A glutamate on one of the target's helices sits at the centre of this site, within reach of both CDR-H1 and CDR-H3 of an antibody Fv. The target is a bacterial DUF6429 domain-containing protein. Every structure and outcome here is a computed view of the interface, with no laboratory measurement behind it.

The target sequence: MEEKIKELTLLLMYLTSFTERGYDVKKAWKGYDFDIMNNLDEQGFINSGRNRNKSVVITEDGEKYAEELIKKYGVEQ

The starting Fv: VH: EVQLVESGGGLVQPGGSLRLSCAASGFELEYFSLNWVRQAPGKGLEWVSWINTNGKKMYYADSVKGRFTISRDNAKNSLSLQMNSLRDEDTAVYYCARGFLSAYSKSRNVWGQGTTVTVSS VL: DIQMTQSPSSVSASVGDRVTITCRASQGIDSYLAWYQQKPGKAPKFLIYAASSLASGVPSRFSGSGSGTDFTLTISSLQPEDFATYYCLQYHSHPLTFGGGTKVEIK

Computed backbone of the complex, before any changes:
Amino acid sequence: MEEKIKELTLLLMYLTSFTERGYDVKKAWKGYDFDIMNNLDEQGFINSGRNRNKSVVITEDGEKYAEELIKKYGVEQ
Amino acid sequence: EVQLVESGGGLVQPGGSLRLSCAASGFELEYFSLNWVRQAPGKGLEWVSWINTNGKKMYYADSVKGRFTISRDNAKNSLSLQMNSLRDEDTAVYYCARGFLSAYSKSRNVWGQGTTVTVSS
Amino acid sequence: DIQMTQSPSSVSASVGDRVTITCRASQGIDSYLAWYQQKPGKAPKFLIYAASSLASGVPSRFSGSGSGTDFTLTISSLQPEDFATYYCLQYHSHPLTFGGGTKVEIK
């Protein structure tokens, strides 16, 4: 169950991600469960940076894993 | 303007060491995984090493594992490659690059112009 | 490690020709394949990601296809600026691996 919640959290972050002006990276708002966000950061799927923004960067590894989760959960693009 | 600039190449004897640097401008390096790619004279491209955004994960090609160390300094917006125990086959142009792994980085794959390493007696 | 076999190693062609380059992976890589163009003395240029998606600014005469193990880059009508060496890259699994390259030469 916790593993599924973590996976669905990353997937939701990815599906609702945005790009800020001047950067070609996908970002997501901070606001999900702190322990889950911390775990995703430690695994290298997101990067909180040095707390300069209200958002986190979804890393290249995070994007790749989210694409696998799209297939796993049957989400149509 | 987004740029990557390599430096630190040169002539070195077999068994020697060299440290390559890559300076980023126009973007914040901390948001990207980074790569070193090399190309020997007249040969194809060879991926050398990768480091994730926070520097905690690194991968190396088998040909350089144990001899080369990739590192990054996000505060200085720079990437490094420490090359030890150099061999003749390490002679190449070395490129730093970003954006290899993203399915959505369609316009942001960026390469430096390269720095030349020559390993010769 | 995933081996990438690229063919042909070279092709001689004329302006206006249709050119097809293939890349084969030693194991399944889904659609995690990119194509690069390189001219002498220059860094590689990004053409295609995700097997078939064109990078920004790449002319529509370039197209990619394939999934799994077999991939194709096609130039529908070769232009003078397209004479270059082309590389595939798999980014499914570390270590990342390039194909051996295909040199497209003027006939």

That glutamate is target Glu60. Numbering runs sequentially along each chain, without an antibody scheme.

Is predicted binding worse or better with light-chain Ser31Asn, at a CDR-L1 serine that has no stable contact with the target? Better, and this mutant becomes the running best. The asparagine makes no stable contact either, but the pose shifts. Heavy-chain Tyr31 and Ser33 gain backbone hydrogen bonds to target Glu60, while heavy-chain Thr53 leaves target Asn47. Any benefit is probably indirect.

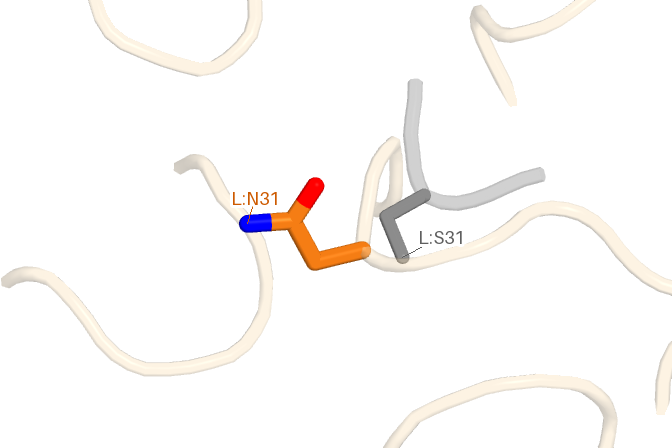
Light-chain Ser31Asn, with the old side chain gray and the new one orange; target residues, blue in close-ups, are too distant to appear here. Each close-up shows one of several predicted models, with close polar atoms joined by dashes; the text follows the consensus of the predictions, so the two can differ.

Heavy-chain Asn54, in CDR-H2, hydrogen-bonds to the backbone of target Glu42. True or false: relative to the running best, Asn54Leu is predicted to favor binding? True, and the substitution is kept. Leucine rests against target Gln43 and Gly44, suggesting that nonpolar packing suits this patch better than a hydrogen bond that water could also supply.

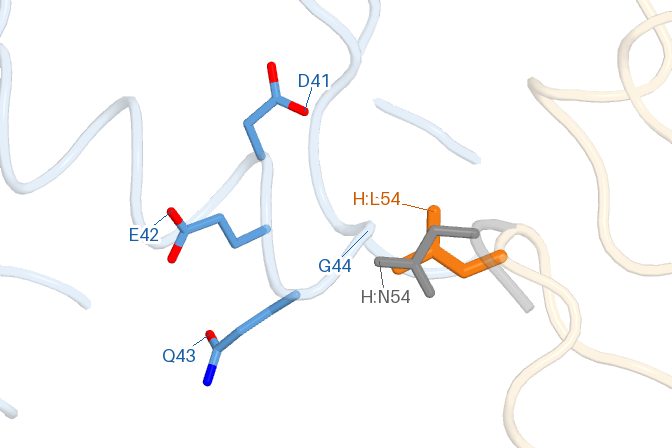
Heavy-chain Asn54Leu beside target Asp41, Glu42, Gln43 and Gly44.

Next door, heavy-chain Thr53 lies against target Thr59 and hydrogen-bonds to target Asp61. Where does Thr53Ser land relative to the running best? Far below it in the predictions, with no reliable pose. Serine keeps the hydroxyl but lacks the methyl group, which may provide packing and hold that hydroxyl in position.

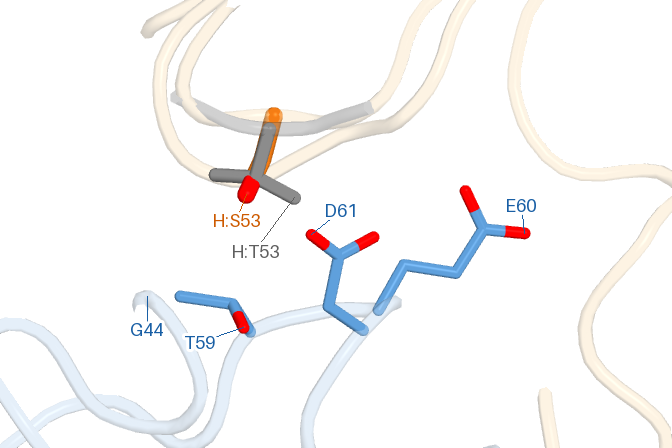
Heavy-chain Thr53Ser, overlaid on the earlier pose, with target Gly44, Thr59, Glu60 and Asp61.

Heavy-chain Ser33, in CDR-H1, hydrogen-bonds to target Glu60 through both backbone and side chain. Does Ser33Gly help or harm predicted binding? It harms it greatly. The backbone bond survives, but the hydroxyl's is gone. The carboxylate probably needs that donor, and glycine may also loosen the loop.

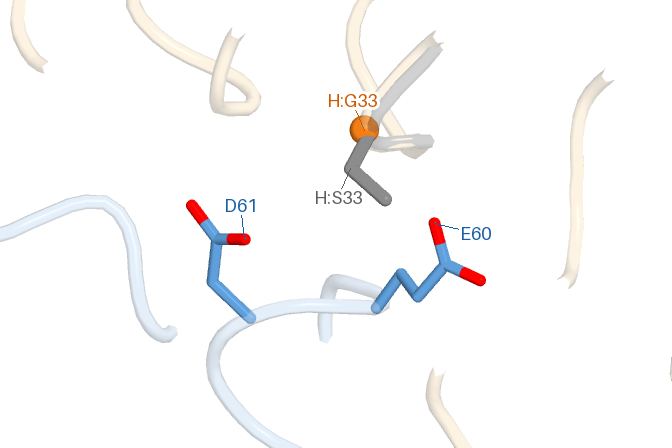
Heavy-chain Ser33Gly near target Glu60 and Asp61.

Light-chain Tyr32, in CDR-L1, leans on target Lys64 and hydrogen-bonds to target Glu67. Is modelled binding worse or better with Tyr32Trp? Better, and it joins the running best. Tryptophan spreads across target Lys64, Glu67, Glu68 and Lys71, while light-chain Asp30 and Asn31 gain contacts with that last lysine. The larger ring likely covers more of the hydrocarbon stems of these charged helix residues.

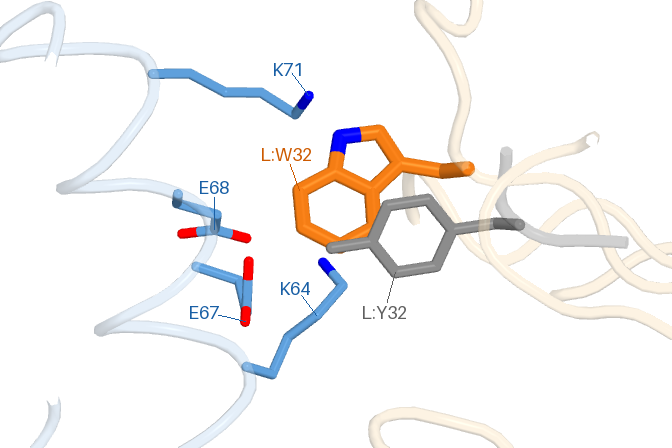
Light-chain Tyr32Trp with target Lys64, Glu67, Glu68 and Lys71.

Heavy-chain Asn52, in CDR-H2, only grazes target Asp61. True or false: Asn52Lys is expected to favor binding? False; it is predicted to disfavor binding strongly, and no trustworthy pose emerges. Despite the nearby negative charge, a long lysine may be unable to fill asparagine's place in the loop.

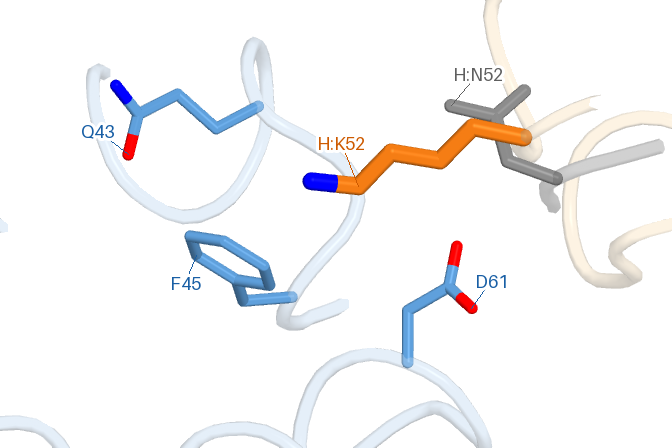
Heavy-chain Asn52Lys near target Gln43, Phe45 and Asp61.

Where does heavy-chain Asn52Ala, which shortens that same asparagine beside target Asp61, land relative to the running best? Far below it, as computed. Alanine still brushes the aspartate, though heavy-chain Leu54 comes away from target Gln43. With both a longer and a shorter residue faring badly, asparagine may be supporting the shape of CDR-H2.

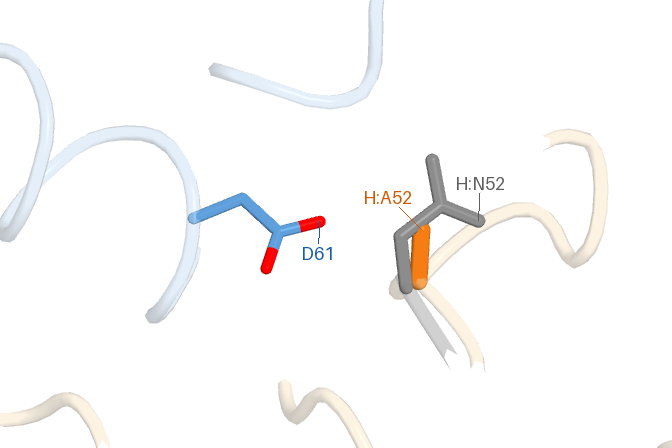
Heavy-chain Asn52Ala beside target Asp61.

Heavy-chain Tyr31, in CDR-H1, sits against target Val25, Asn47 and Val57, and its backbone bonds to that of target Glu60. Does Tyr31Asn help or harm predicted binding? It harms it. Asparagine keeps the valine contacts and the backbone bond, and now hydrogen-bonds to target Asn47. A small amide probably covers this partly hydrophobic patch less well than a ring.

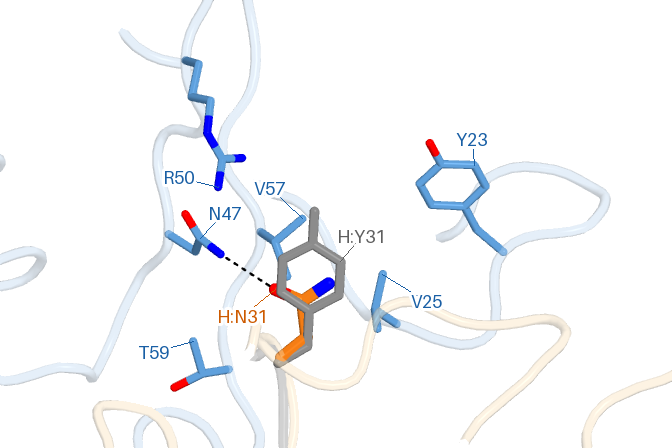
Heavy-chain Tyr31Asn among target residues including Val25, Asn47 and Val57.

Is computed binding worse or better with heavy-chain Ser33His, which replaces the serine bonded to target Glu60? Much worse. Histidine lets go of the glutamate and instead packs against and hydrogen-bonds to target Asp61. Heavy-chain Tyr31 also loses its backbone bond to target Glu60. The ring seems too bulky to donate a bond from where the hydroxyl does.

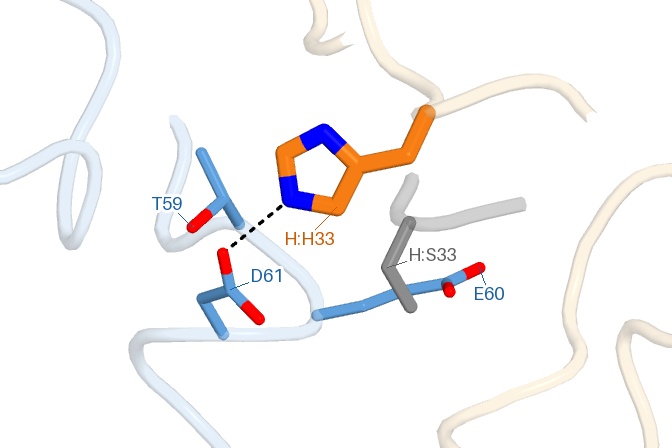
Heavy-chain Ser33His with target Thr59, Glu60 and Asp61.

Heavy-chain Tyr104, in CDR-H3, rests on target Lys26. True or false: Tyr104Ser would favor binding in the prediction? False; it would disfavor it. Serine merely skims target Glu63, and heavy-chain Tyr31 and Phe32 lose contacts with target Glu60. A new salt bridge from heavy-chain Arg108 to target Asp24 apparently cannot make up for the missing ring.

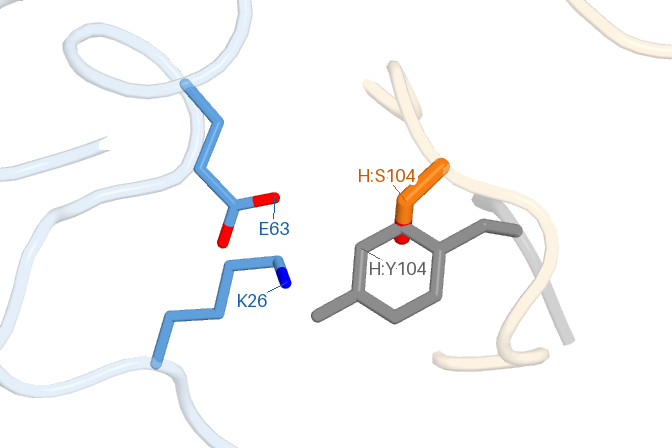
Heavy-chain Tyr104Ser near target Lys26 and Glu63.

Light-chain Trp32 lies along the target helix from Lys64 to Lys71. Where does Trp32Ala land relative to the running best? Far below it in predicted binding. Alanine has no lasting contact, and light-chain Asn31 loses its hydrogen bond to target Lys71. The order of tryptophan, then tyrosine, then alanine in reach suggests that broad coverage is what counts here.

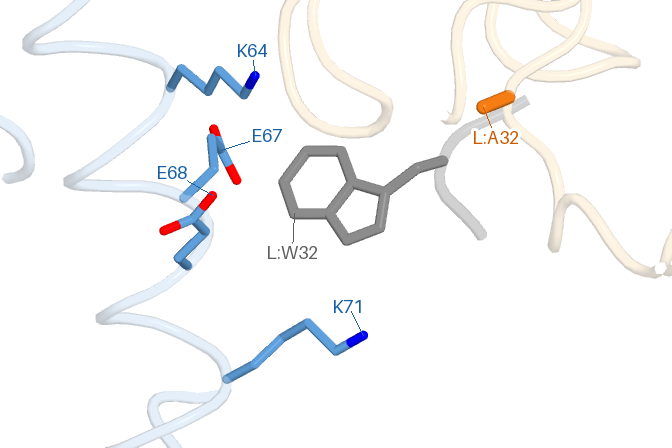
Light-chain Trp32Ala with target Lys64, Glu67, Glu68 and Lys71.

Heavy-chain Gly99, in CDR-H3, hardly meets target Glu60. Does Gly99Arg help or harm modelled binding? It harms it severely. Arginine forms a salt bridge with target Glu63 and bonds to the backbone of target Asp24, but heavy-chain Phe100 and Leu101 lose their backbone bonds to target Glu60. Glycine probably gives the loop the room or shape to cradle that glutamate.

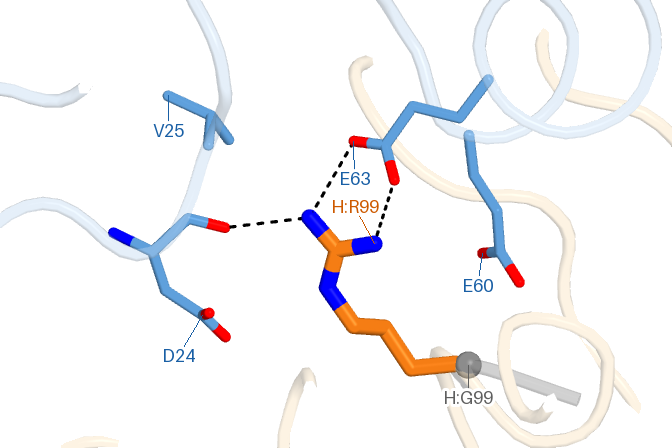
Heavy-chain Gly99Arg among target Asp24, Val25, Glu60 and Glu63.

Heavy-chain Phe100, next along CDR-H3, engages target Glu60 through a backbone hydrogen bond. Is predicted binding worse or better with Phe100Leu? Far worse. Leucine scarcely reaches the glutamate, and packing is lost elsewhere at target Val25, Thr59 and Glu63. The phenyl ring may brace the loop from within the antibody.

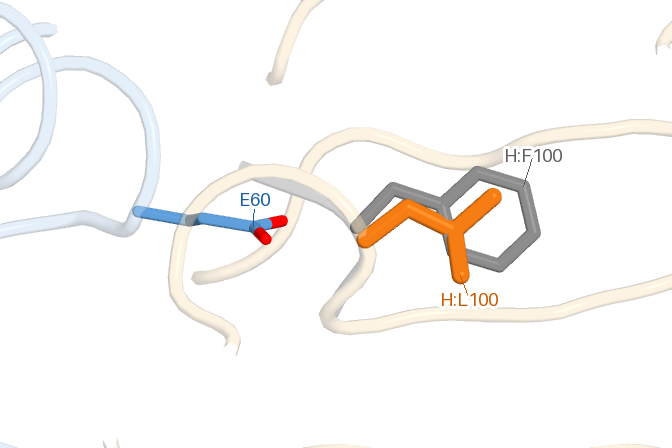
Heavy-chain Phe100Leu beside target Glu60.

True or false: heavy-chain Ser33Phe, at the serine whose hydroxyl bonds to target Glu60, is expected to favor binding? False; predicted binding falls sharply, and the complex has no dependable pose. Phenylalanine is bulky and its side chain donates no hydrogen bond. Together with glycine and histidine, it points to a need for a small donor.

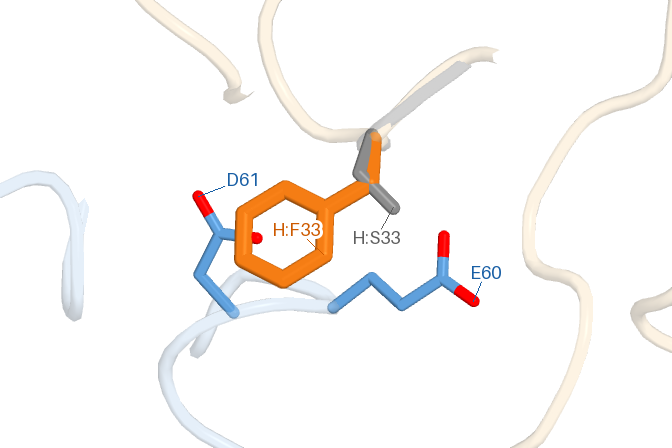
Heavy-chain Ser33Phe, overlaid on the earlier pose, with target Glu60 and Asp61.

Heavy-chain Glu28, in CDR-H1, has no persistent target contact in the running best. Where does Glu28Ser land by comparison? Far below it, as modelled. Serine has no persistent contact either, so the contacts do not explain this result.

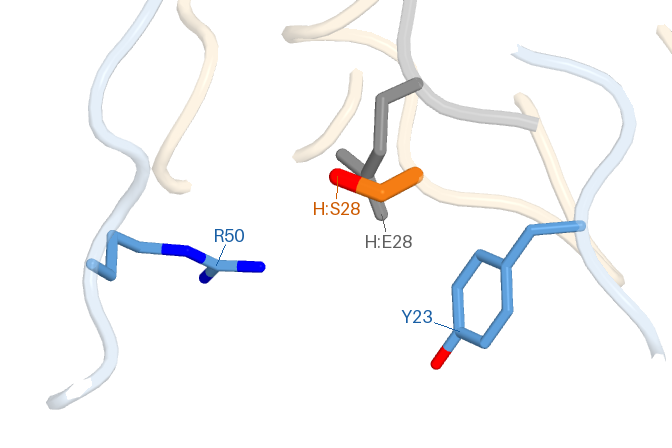
Heavy-chain Glu28Ser near target Tyr23 and Arg50.

Heavy-chain Phe32, in CDR-H1, presses against target Val25 and Glu60. Does Phe32Tyr help or harm predicted binding? It harms it. Tyrosine keeps the valine contact and hydrogen-bonds to target Asp24, but leaves the glutamate, and heavy-chain Thr53 loses its bonds to target Asp61. Satisfying the added hydroxyl may pull the loops out of position.

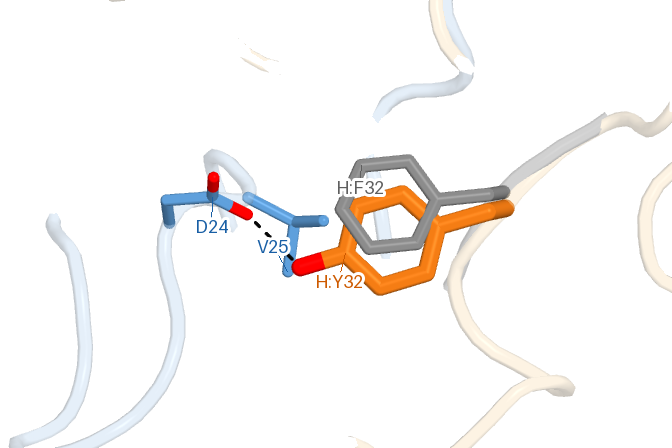
Heavy-chain Phe32Tyr, with the old binder overlaid on the new pose, beside target Asp24 and Val25.

The best design overall combines light-chain Ser31Asn/Tyr32Trp with heavy-chain Asn54Leu. Its predicted binding is far better than that of the starting Fv, and its interface is modelled with moderate confidence.

Its sequence: VH: EVQLVESGGGLVQPGGSLRLSCAASGFELEYFSLNWVRQAPGKGLEWVSWINTLGKKMYYADSVKGRFTISRDNAKNSLSLQMNSLRDEDTAVYYCARGFLSAYSKSRNVWGQGTTVTVSS VL: DIQMTQSPSSVSASVGDRVTITCRASQGIDNWLAWYQQKPGKAPKFLIYAASSLASGVPSRFSGSGSGTDFTLTISSLQPEDFATYYCLQYHSHPLTFGGGTKVEIK

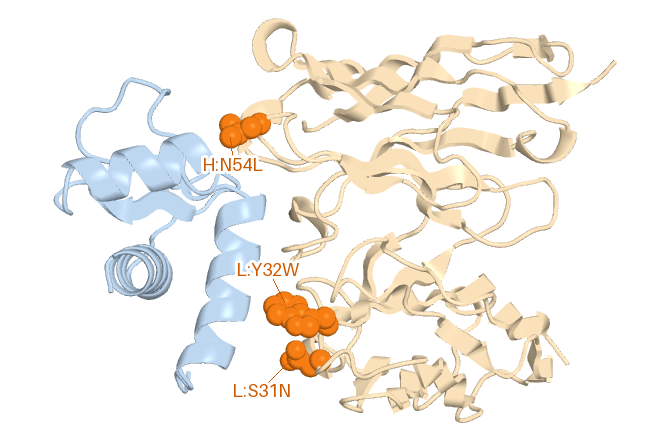
The whole final complex, with the target pale blue, the binder pale orange and the substituted side chains as orange spheres.

What does this target want from a binder? The predictions favor a cradle of hydrogen bonds around target Glu60, built from the small hydroxyl side chain of heavy-chain Ser33 and the backbones of CDR-H1 and CDR-H3. Heavy-chain Gly99 and Phe100 probably maintain its shape. Beside it, they favor heavy-chain Thr53 against target Thr59 and Asp61, flanked by heavy-chain Asn52 and a nonpolar Leu54.

Around this polar core, aromatic side chains fare best: heavy-chain Tyr31 and Phe32 over target Val25, heavy-chain Tyr104 on target Lys26, and a broad light-chain Trp32 along the target helix, where light-chain Asn31 bonds to target Lys71. The predictions argue against shrinking these rings, adding bulk at heavy-chain positions 33 and 99, or trading contacts with target Glu60 for new polar bonds nearby. They also caution against treating a residue with little contact, such as heavy-chain Glu28 or Asn52, as free to change.